What a Nanobody Needs to Hold an Acetyltransferase Domain

Our target is an N-acetyltransferase domain-containing protein from Pseudomonadota, and the sequence shown may be just one domain of it. Enzymes of this family move an acetyl group from acetyl-CoA onto another molecule. The binder is a nanobody of 114 residues. Both the structures and the outcomes here come from a structure prediction model, so real binding may differ.

Target sequence: MSDIERHVSDTKGRYVLTRDGVEAELTYSIMSPQRIIADHTGVPDALRGSGAGRELVERLVADARAEGVTIIALCPFVRAQASRHPEWADVFS

Starting nanobody: QVQLVETGGGLVQPGGSLRLSCTASGFTFSSYGFTWYRQAPGKQRELVAVIAPDGGYPNYTDSVRGRFTISRDNTKNMVYLQMNSLKPEDTAVYYCNVGIRGSWGQGTQVTVSS

Predicted starting complex, target first:
């Protein structure tokens, strides 16, 4: 069982990681069925240094791969993660 | 609470230009990227343009690329959409939106007709 939940509407998606009652999130906007915009990552201070933000991006990458979706890294955090992980180049544009 | 107010729409002839503005309040503007969406009658709302929190990395849906320019002024809490070479297919209500909330403003109508 994952502690990350994914919520999707027709225009947006949101990943929520809950750890010790504290939530971190990553949000994206849907440009097309095959292209999304990672627009925000929010990690509260209580989860800082825990890897929560990285885990959210890892889940986003895994889902994008499985679904044939490419990601535009608008969010500075996601952009930094993508630059540190050249093995993810197949899902980032 | 988050408020988004779109202005600058109007009636314009094909080939014309309009500049839309979005004012935003109720959150730390400079921490979020912004999107412009549009919805034509009988169609689903579609993403038009996005811009990063610092004003970089603009990106566009294919049908407007090269004609529309998104920009922002973080000192004024404003996002803009410059629309050039307008076509009848651009007729829609235009909305700005921030990715953390589902709230929508009333939008601004753009009508491109001869």

Residues are numbered sequentially along each chain as shown, not by an antibody scheme. The site on the target is mixed. Strands supply greasy Met31, Ile37 and Ile72, along with charged or polar Lys12, Arg35, Asp39 and His40. A loop brings Leu74, and a helix adds Pro76 and Arg79. In the starting design, the binder's second loop covers much of this: Val50 packs on Ile37 and Leu74, Ala52 on Leu74, Pro53 on Pro76, Tyr57 on Arg79 and Asn59 on Ile72. Tyr32 leans on His40, and Asn97 hydrogen-bonds to Lys12. From the framework, Tyr37 reaches Thr11, and Leu47 packs on Met31 and Ile37.

We begin with Pro53Gly, in the second loop. Proline 53 rests against the target's Pro76, and glycine takes that side chain away.

This variant scores below the starting design, which remains the best design so far. The model doesn't settle on a placement, so we can't read new contacts. Losing a compact greasy surface beside Pro76 is a likely reason.

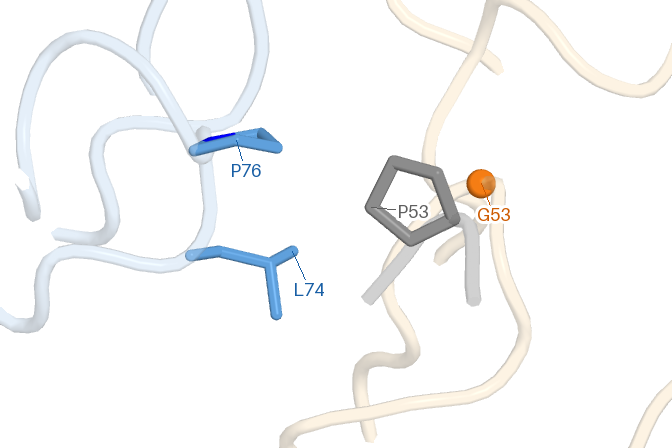
Pro53Gly in close-up, with the old side chain in gray, the new residue in orange, and the target's Leu74 and Pro76 in blue. Each close-up shows one of several predicted models, with close polar atoms joined by dashes; the text follows the consensus of the predictions, so the two can differ.

Next comes Val50Glu + Pro53Leu. Valine 50 sits between the target's Ile37 and Leu74, while proline 53 again covers Pro76.

The pair scores below the best design so far, which is unchanged. Its placement is too uncertain to give contacts. A negative charge facing two greasy residues probably hurts, though the pair can't tell us how much Leu53 matters.

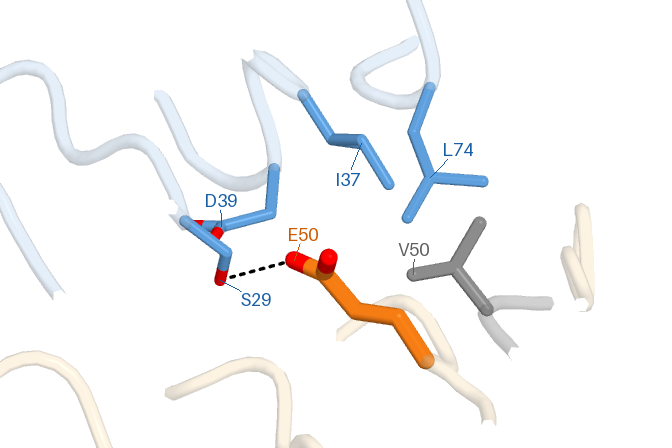
Val50Glu in close-up, with the target's Ser29, Ile37, Asp39 and Leu74.

Now Ser31Thr + Val50Trp. Serine 31, in the binder's first loop, only grazes the target's His40. Valine 50 has the same two greasy neighbors as before, but this time it gives way to a large aromatic.

Again the variant scores below the best design so far, and we keep the old one. The model offers no dependable contacts. Tryptophan is greasy enough for the spot, so its size may be the trouble, but the two mutations aren't separated.

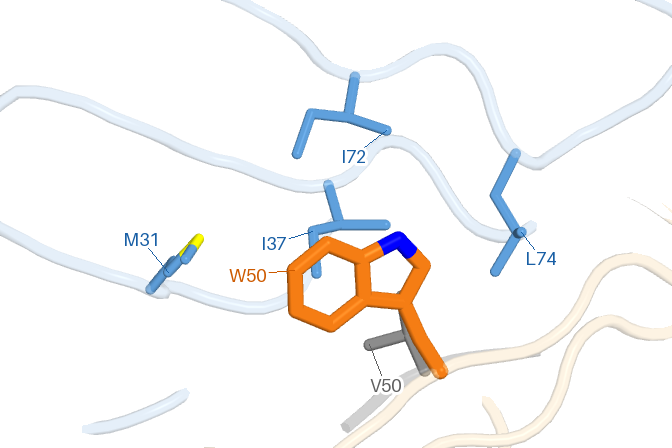
Val50Trp in close-up, with the target's Met31, Ile37, Ile72 and Leu74.

Let's move along the second loop to Tyr57Ile. Tyrosine 57 lays its ring against the target's Arg79, and isoleucine keeps some grease but gives up the ring and the hydroxyl.

This one scores below the best design so far and is set aside. With the pose unresolved, the contacts can't show why. An aromatic ring suits a positively charged arginine, so its loss is a fair suspect.

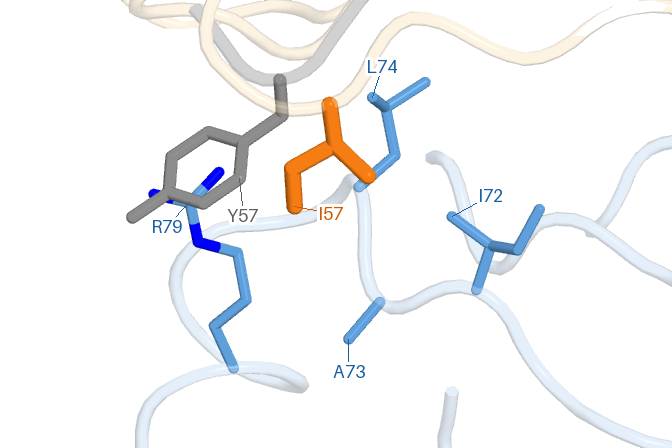
Tyr57Ile in close-up, with the target's Ile72, Ala73, Leu74 and Arg79.

The third loop gets Asn97Leu. Asparagine 97 hydrogen-bonds to the target's Lys12, and leucine is about as large but has no polar group on its side chain.

The variant scores below the best design so far, which stays in place. The new residue's position is uncertain. Still, leucine's side chain can't replace that hydrogen bond, and this probably counts against it.

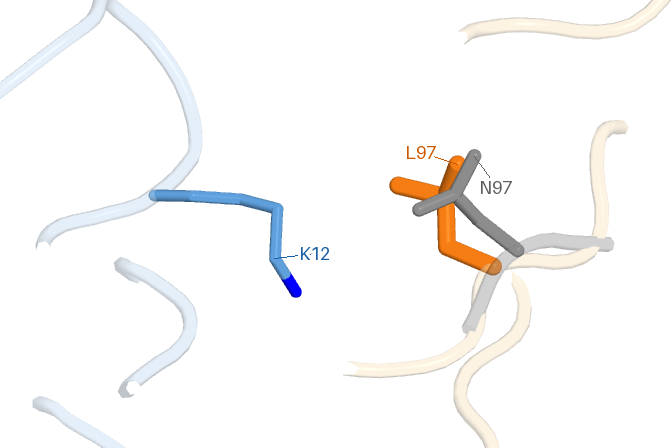
Asn97Leu in close-up, with the target's Lys12.

Then we have Val50Gln + Tyr57Trp. Valine 50 packs on the target's Ile37 and Leu74, and tyrosine 57 on Arg79. One mutation brings in a polar side chain without charge; the other trades one aromatic for a bigger one.

Together they score below the best design so far, so neither is kept. No reliable contacts emerge. Polar glutamine is probably a poor match for the greasy pair, but Trp57 may share the blame.

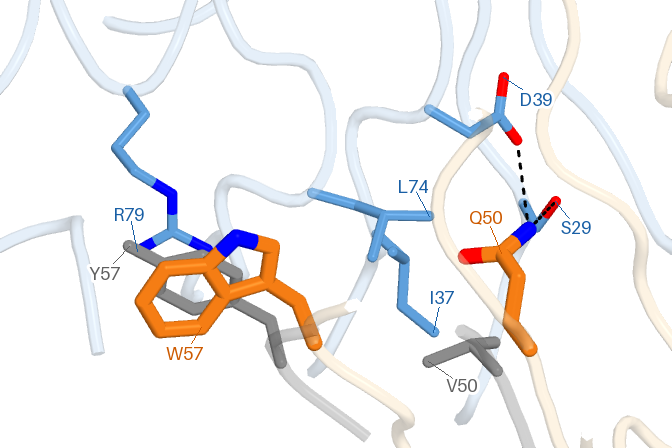
Val50Gln and Tyr57Trp in close-up, with the target's Ser29, Ile37, Asp39, Leu74 and Arg79.

Ser31Ala + Ala52Lys follows. Serine 31 grazes the target's His40, whereas alanine 52 packs on Leu74. The second mutation puts a long, positively charged chain where there was a single methyl group.

The result scores below the best design so far, and the starting sequence carries on. The model is unsure where this binder sits. A charged lysine would be awkward against Leu74, which is the likelier problem, though not a proven one.

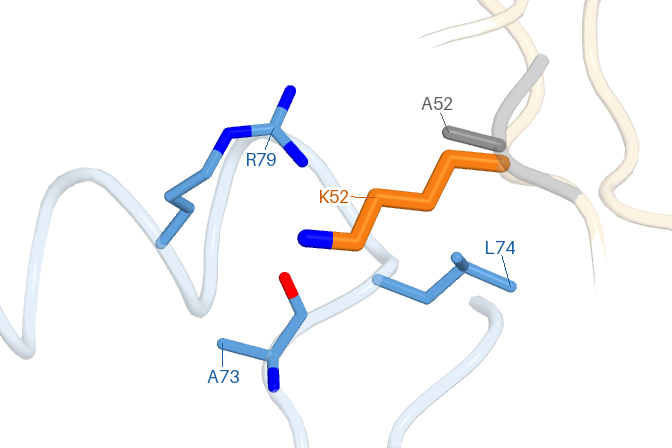
Ala52Lys in close-up, with the variant laid onto the earlier design's pose and the target's Ala73, Leu74 and Arg79 drawn.

Consider Tyr32Asn + Ile51Tyr. Tyrosine 32 packs on the target's His40, while isoleucine 51 barely meets Leu74. An aromatic leaves one position and another arrives nearby.

This variant scores level with the best design so far, and the older design is retained. The binder now sits differently: Asn32 hydrogen-bonds to the target's Arg79, and Tyr51 makes no lasting contact. The new pose may simply swap one set of contacts for another of similar worth.

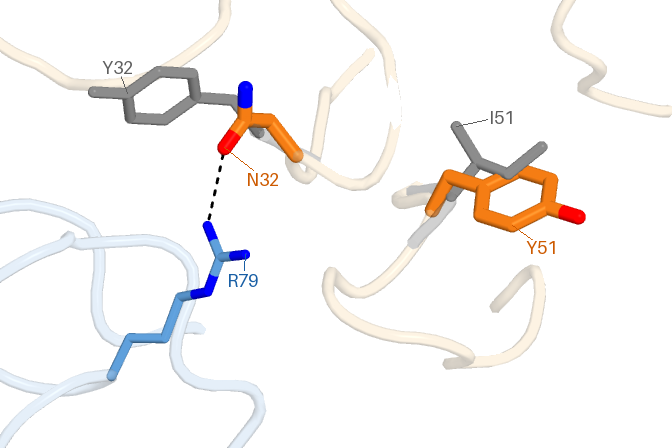
Tyr32Asn and Ile51Tyr in close-up, with the old binder laid onto the new pose and the target's Arg79 drawn.

Back in the first loop, Gly33Val is a single mutation. Glycine 33 lies close to the target's Asp39 and Leu74 but, with no side chain, hardly touches them.

Here the variant scores far above the best design so far, and Val33 is carried forward. It packs on both Asp39 and Leu74. Elsewhere, the binder's Arg45 gains packing on Thr11, and Leu47 on Ser29 and Ile30. Valine probably fills space that glycine left open, with its greasy surface suiting Leu74.

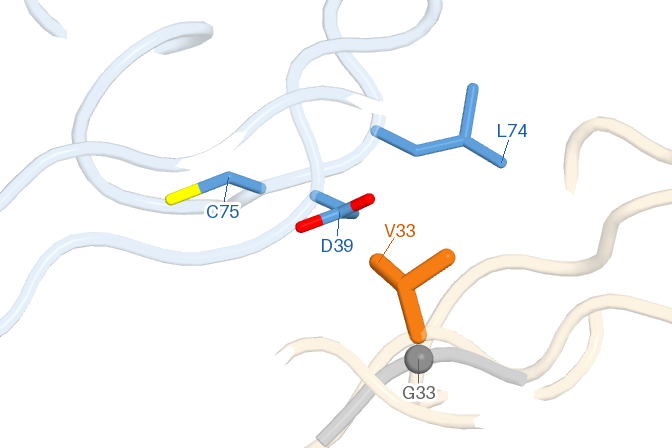
Gly33Val in close-up, with the target's Asp39, Leu74 and Cys75.

With Val33 in place, we try Gly99Ala + Arg101Lys in the third loop. Glycine 99 lightly brushes the target's Lys12, Thr27, Asp39 and His40. Arginine 101 packs on the target's Arg14, which puts two positive charges close together.

The pair scores above the best design so far, and both mutations are carried forward. Ala99 now packs on His40, while Lys101 has no steady partner on the target. Arg45 loses its packing on Thr11. The added methyl and the relieved charge clash could each help, and nothing here separates them.

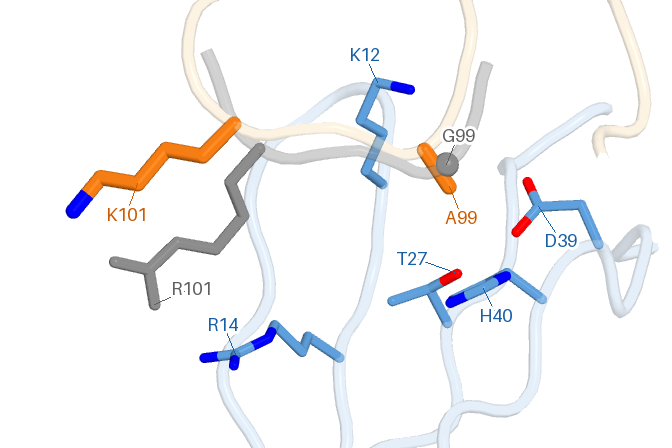
Gly99Ala and Arg101Lys in close-up, with the target's Lys12, Arg14, Thr27, Asp39 and His40.

Pro58Thr is an unusual case, because proline 58 makes no steady contact with the target at all. It does sit between two residues that matter, Tyr57 and Asn59.

The variant scores below the best design so far and isn't kept. Thr58 touches nothing either, but its neighbors change: Pro53 loses the target's Pro76, and Tyr57 trades Arg79 for Ile72. Proline stiffens a backbone, so replacing it may let the loop shift.

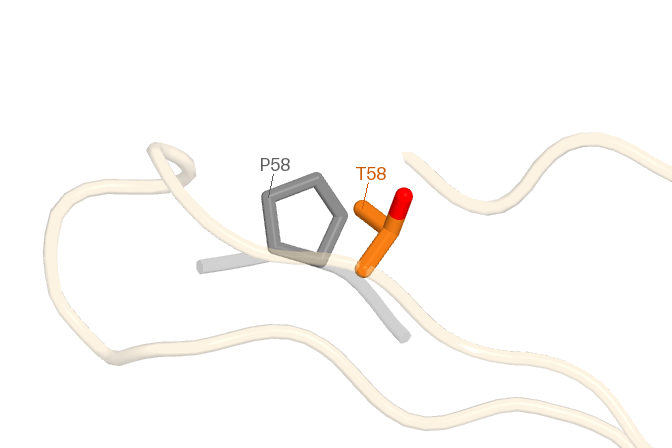
Pro58Thr in close-up, where no target residue is close enough to be drawn.

We return to position 57 with Tyr57Ile + Ile100Ser. In the current design, tyrosine 57 packs on the target's Leu74 as well as Arg79. Isoleucine 100, in the third loop, has no steady contact.

The two together score below the best design so far, so both are dropped. Ile57 still packs on Leu74 and Arg79, and Ser100 picks up His40. Asn59 gains Ile72, while Ala99 moves from His40 to Asp39. Contact lists alone don't explain the drop, though losing the aromatic ring may contribute.

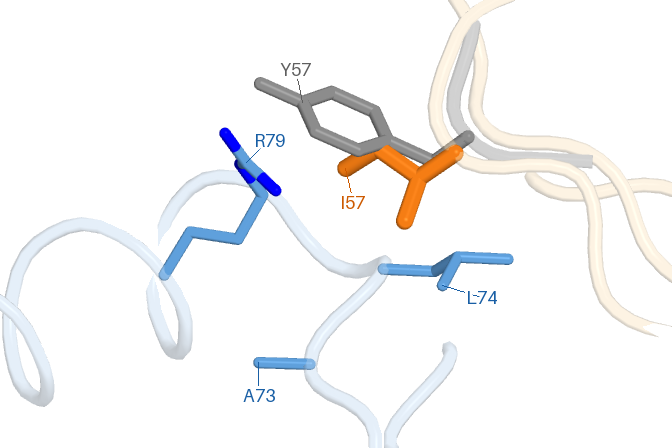
Tyr57Ile in close-up, with the target's Ala73, Leu74 and Arg79.

Ala52Ser is about as small as a mutation gets: one added hydroxyl. Alanine 52 packs on the target's Leu74.

This variant scores about even with the best design so far, and Ala52 stays. Ser52 only skims Leu74, and Tyr57 loses its packing there too. The small size is preserved, which may be why the slightly weaker contacts cost so little.

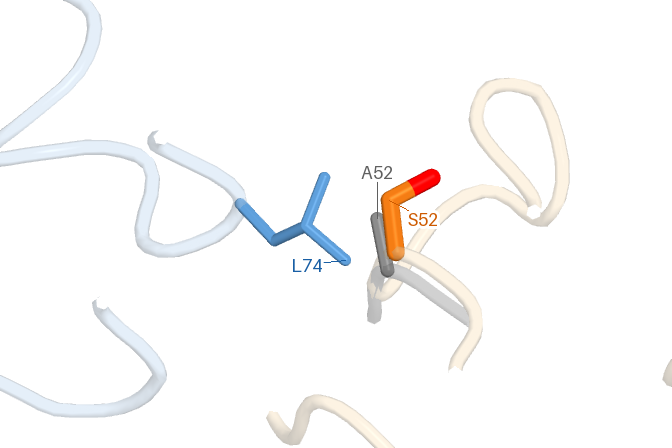
Ala52Ser in close-up, with the target's Leu74.

Next is Pro53Tyr + Ala99Ser. Proline 53 packs on the target's Pro76, and alanine 99 on His40. One position gains a large aromatic, the other a hydroxyl.

The variant scores below the best design so far, which is left as it was. Yet Tyr53 still packs on Pro76, and Ser99 on His40. The contacts give no explanation, and we can't say which mutation is responsible.

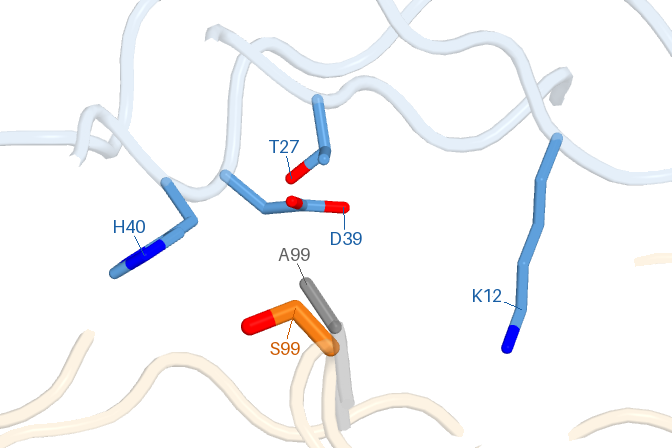
Ala99Ser in close-up, with the target's Lys12, Thr27, Asp39 and His40.

What about trimming position 33 with Val33Ala? Valine 33 packs on the target's Asp39 and Leu74, and alanine is greasy too, only smaller.

It scores below the best design so far, so valine is retained. Ala33 keeps Leu74 but lets go of Asp39, and Tyr57 no longer packs on Leu74. The smaller side chain probably leaves part of the space unfilled.

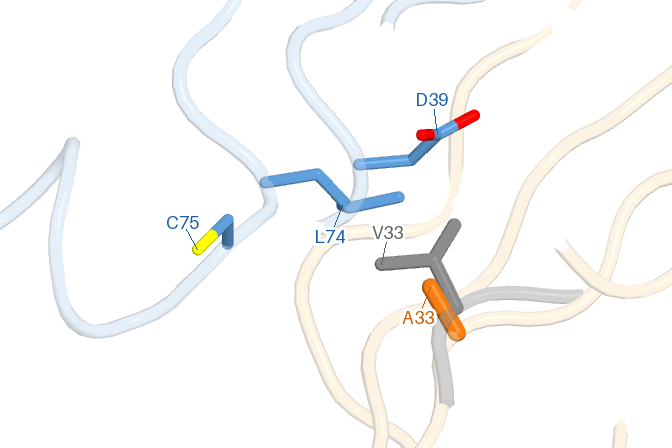
Val33Ala in close-up, with the target's Asp39, Leu74 and Cys75.

Asn59Trp makes a much larger change in size. In the current design, asparagine 59 packs on the target's Met31.

This variant scores far below the best design so far and goes no further. Trp59 packs on Ile72 and Ser93, and the whole binder adopts a different pose. The likely reason is bulk: the original arrangement may have no room for tryptophan.

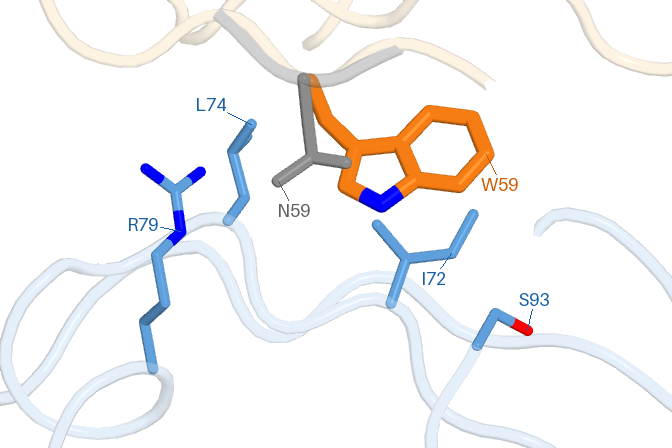
Asn59Trp in close-up, with the old binder laid onto the new pose and the target's Ile72, Leu74, Arg79 and Ser93 drawn.

Position 52 comes up again with Ala52Thr. Alanine packs on the target's Leu74; threonine brings a hydroxyl and an extra methyl.

It scores far below the best design so far, and Ala52 is kept. Thr52 still packs on Leu74, but Tyr57 loses its contact there. Serine caused that same loss at little cost, so it can't be the whole story. Threonine's extra bulk is a plausible culprit.

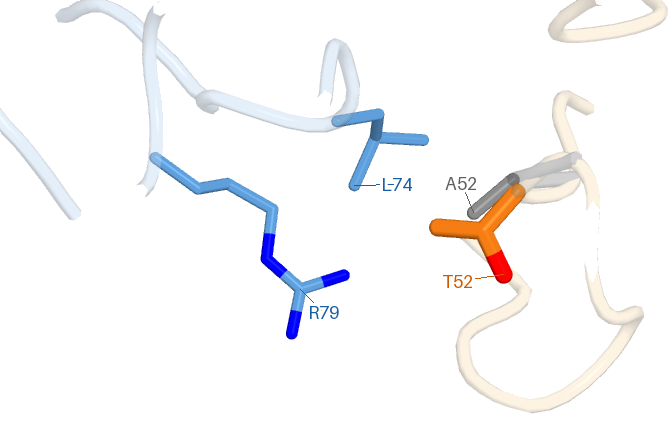
Ala52Thr in close-up, with the target's Leu74 and Arg79.

So the overall best is the starting nanobody with Gly33Val + Gly99Ala + Arg101Lys. It scores far above the start, and its predicted interface is held with moderate confidence.

Final nanobody: QVQLVETGGGLVQPGGSLRLSCTASGFTFSSYVFTWYRQAPGKQRELVAVIAPDGGYPNYTDSVRGRFTISRDNTKNMVYLQMNSLKPEDTAVYYCNVAIKGSWGQGTQVTVSS

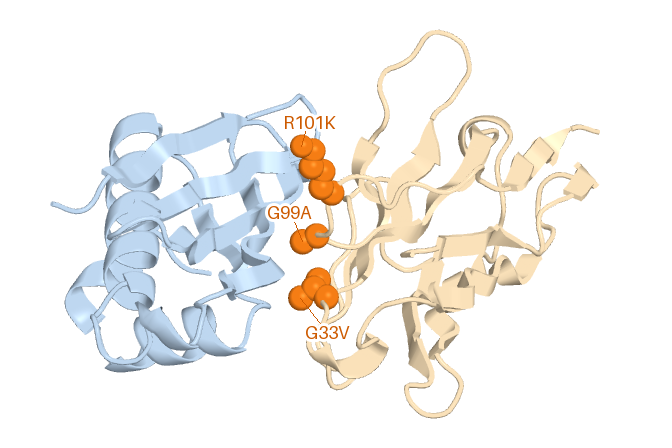
The whole final complex, with the target in pale blue, the binder in pale orange, and the side chains that differ from the start as orange spheres.

What does this target want from a binder? Around Leu74, the predictions favor compact, greasy side chains. Valine at 33 has the clearest support, since both glycine and alanine score lower. Valine at 50 outlasts Glu, Gln and Trp, though each came with a partner. Position 52 should stay small: serine is tolerated, threonine is not, and lysine fared poorly alongside another mutation.

Beside Pro76 and Arg79, the predictions favor Pro53 and Tyr57. Glycine at 53 and isoleucine at 57 each score lower on their own, while the other replacements there were tested only in pairs. Pro58 seems worth keeping even without a contact of its own, perhaps because it steadies its neighbors.

Near Lys12, a polar side chain such as Asn97 is favored over a greasy one. Near His40, Ala99 sits in the best design, but its benefit can't be separated from that of Lys101. At 59, modest asparagine is favored over bulky tryptophan.

The things to avoid, then, are bulk at 52 and 59, and probably charge against the greasy patch. Extra positive charge near the target's arginines also deserves caution. The binder's Arg65 still lies close to the target's Arg35, and no variant here tests it.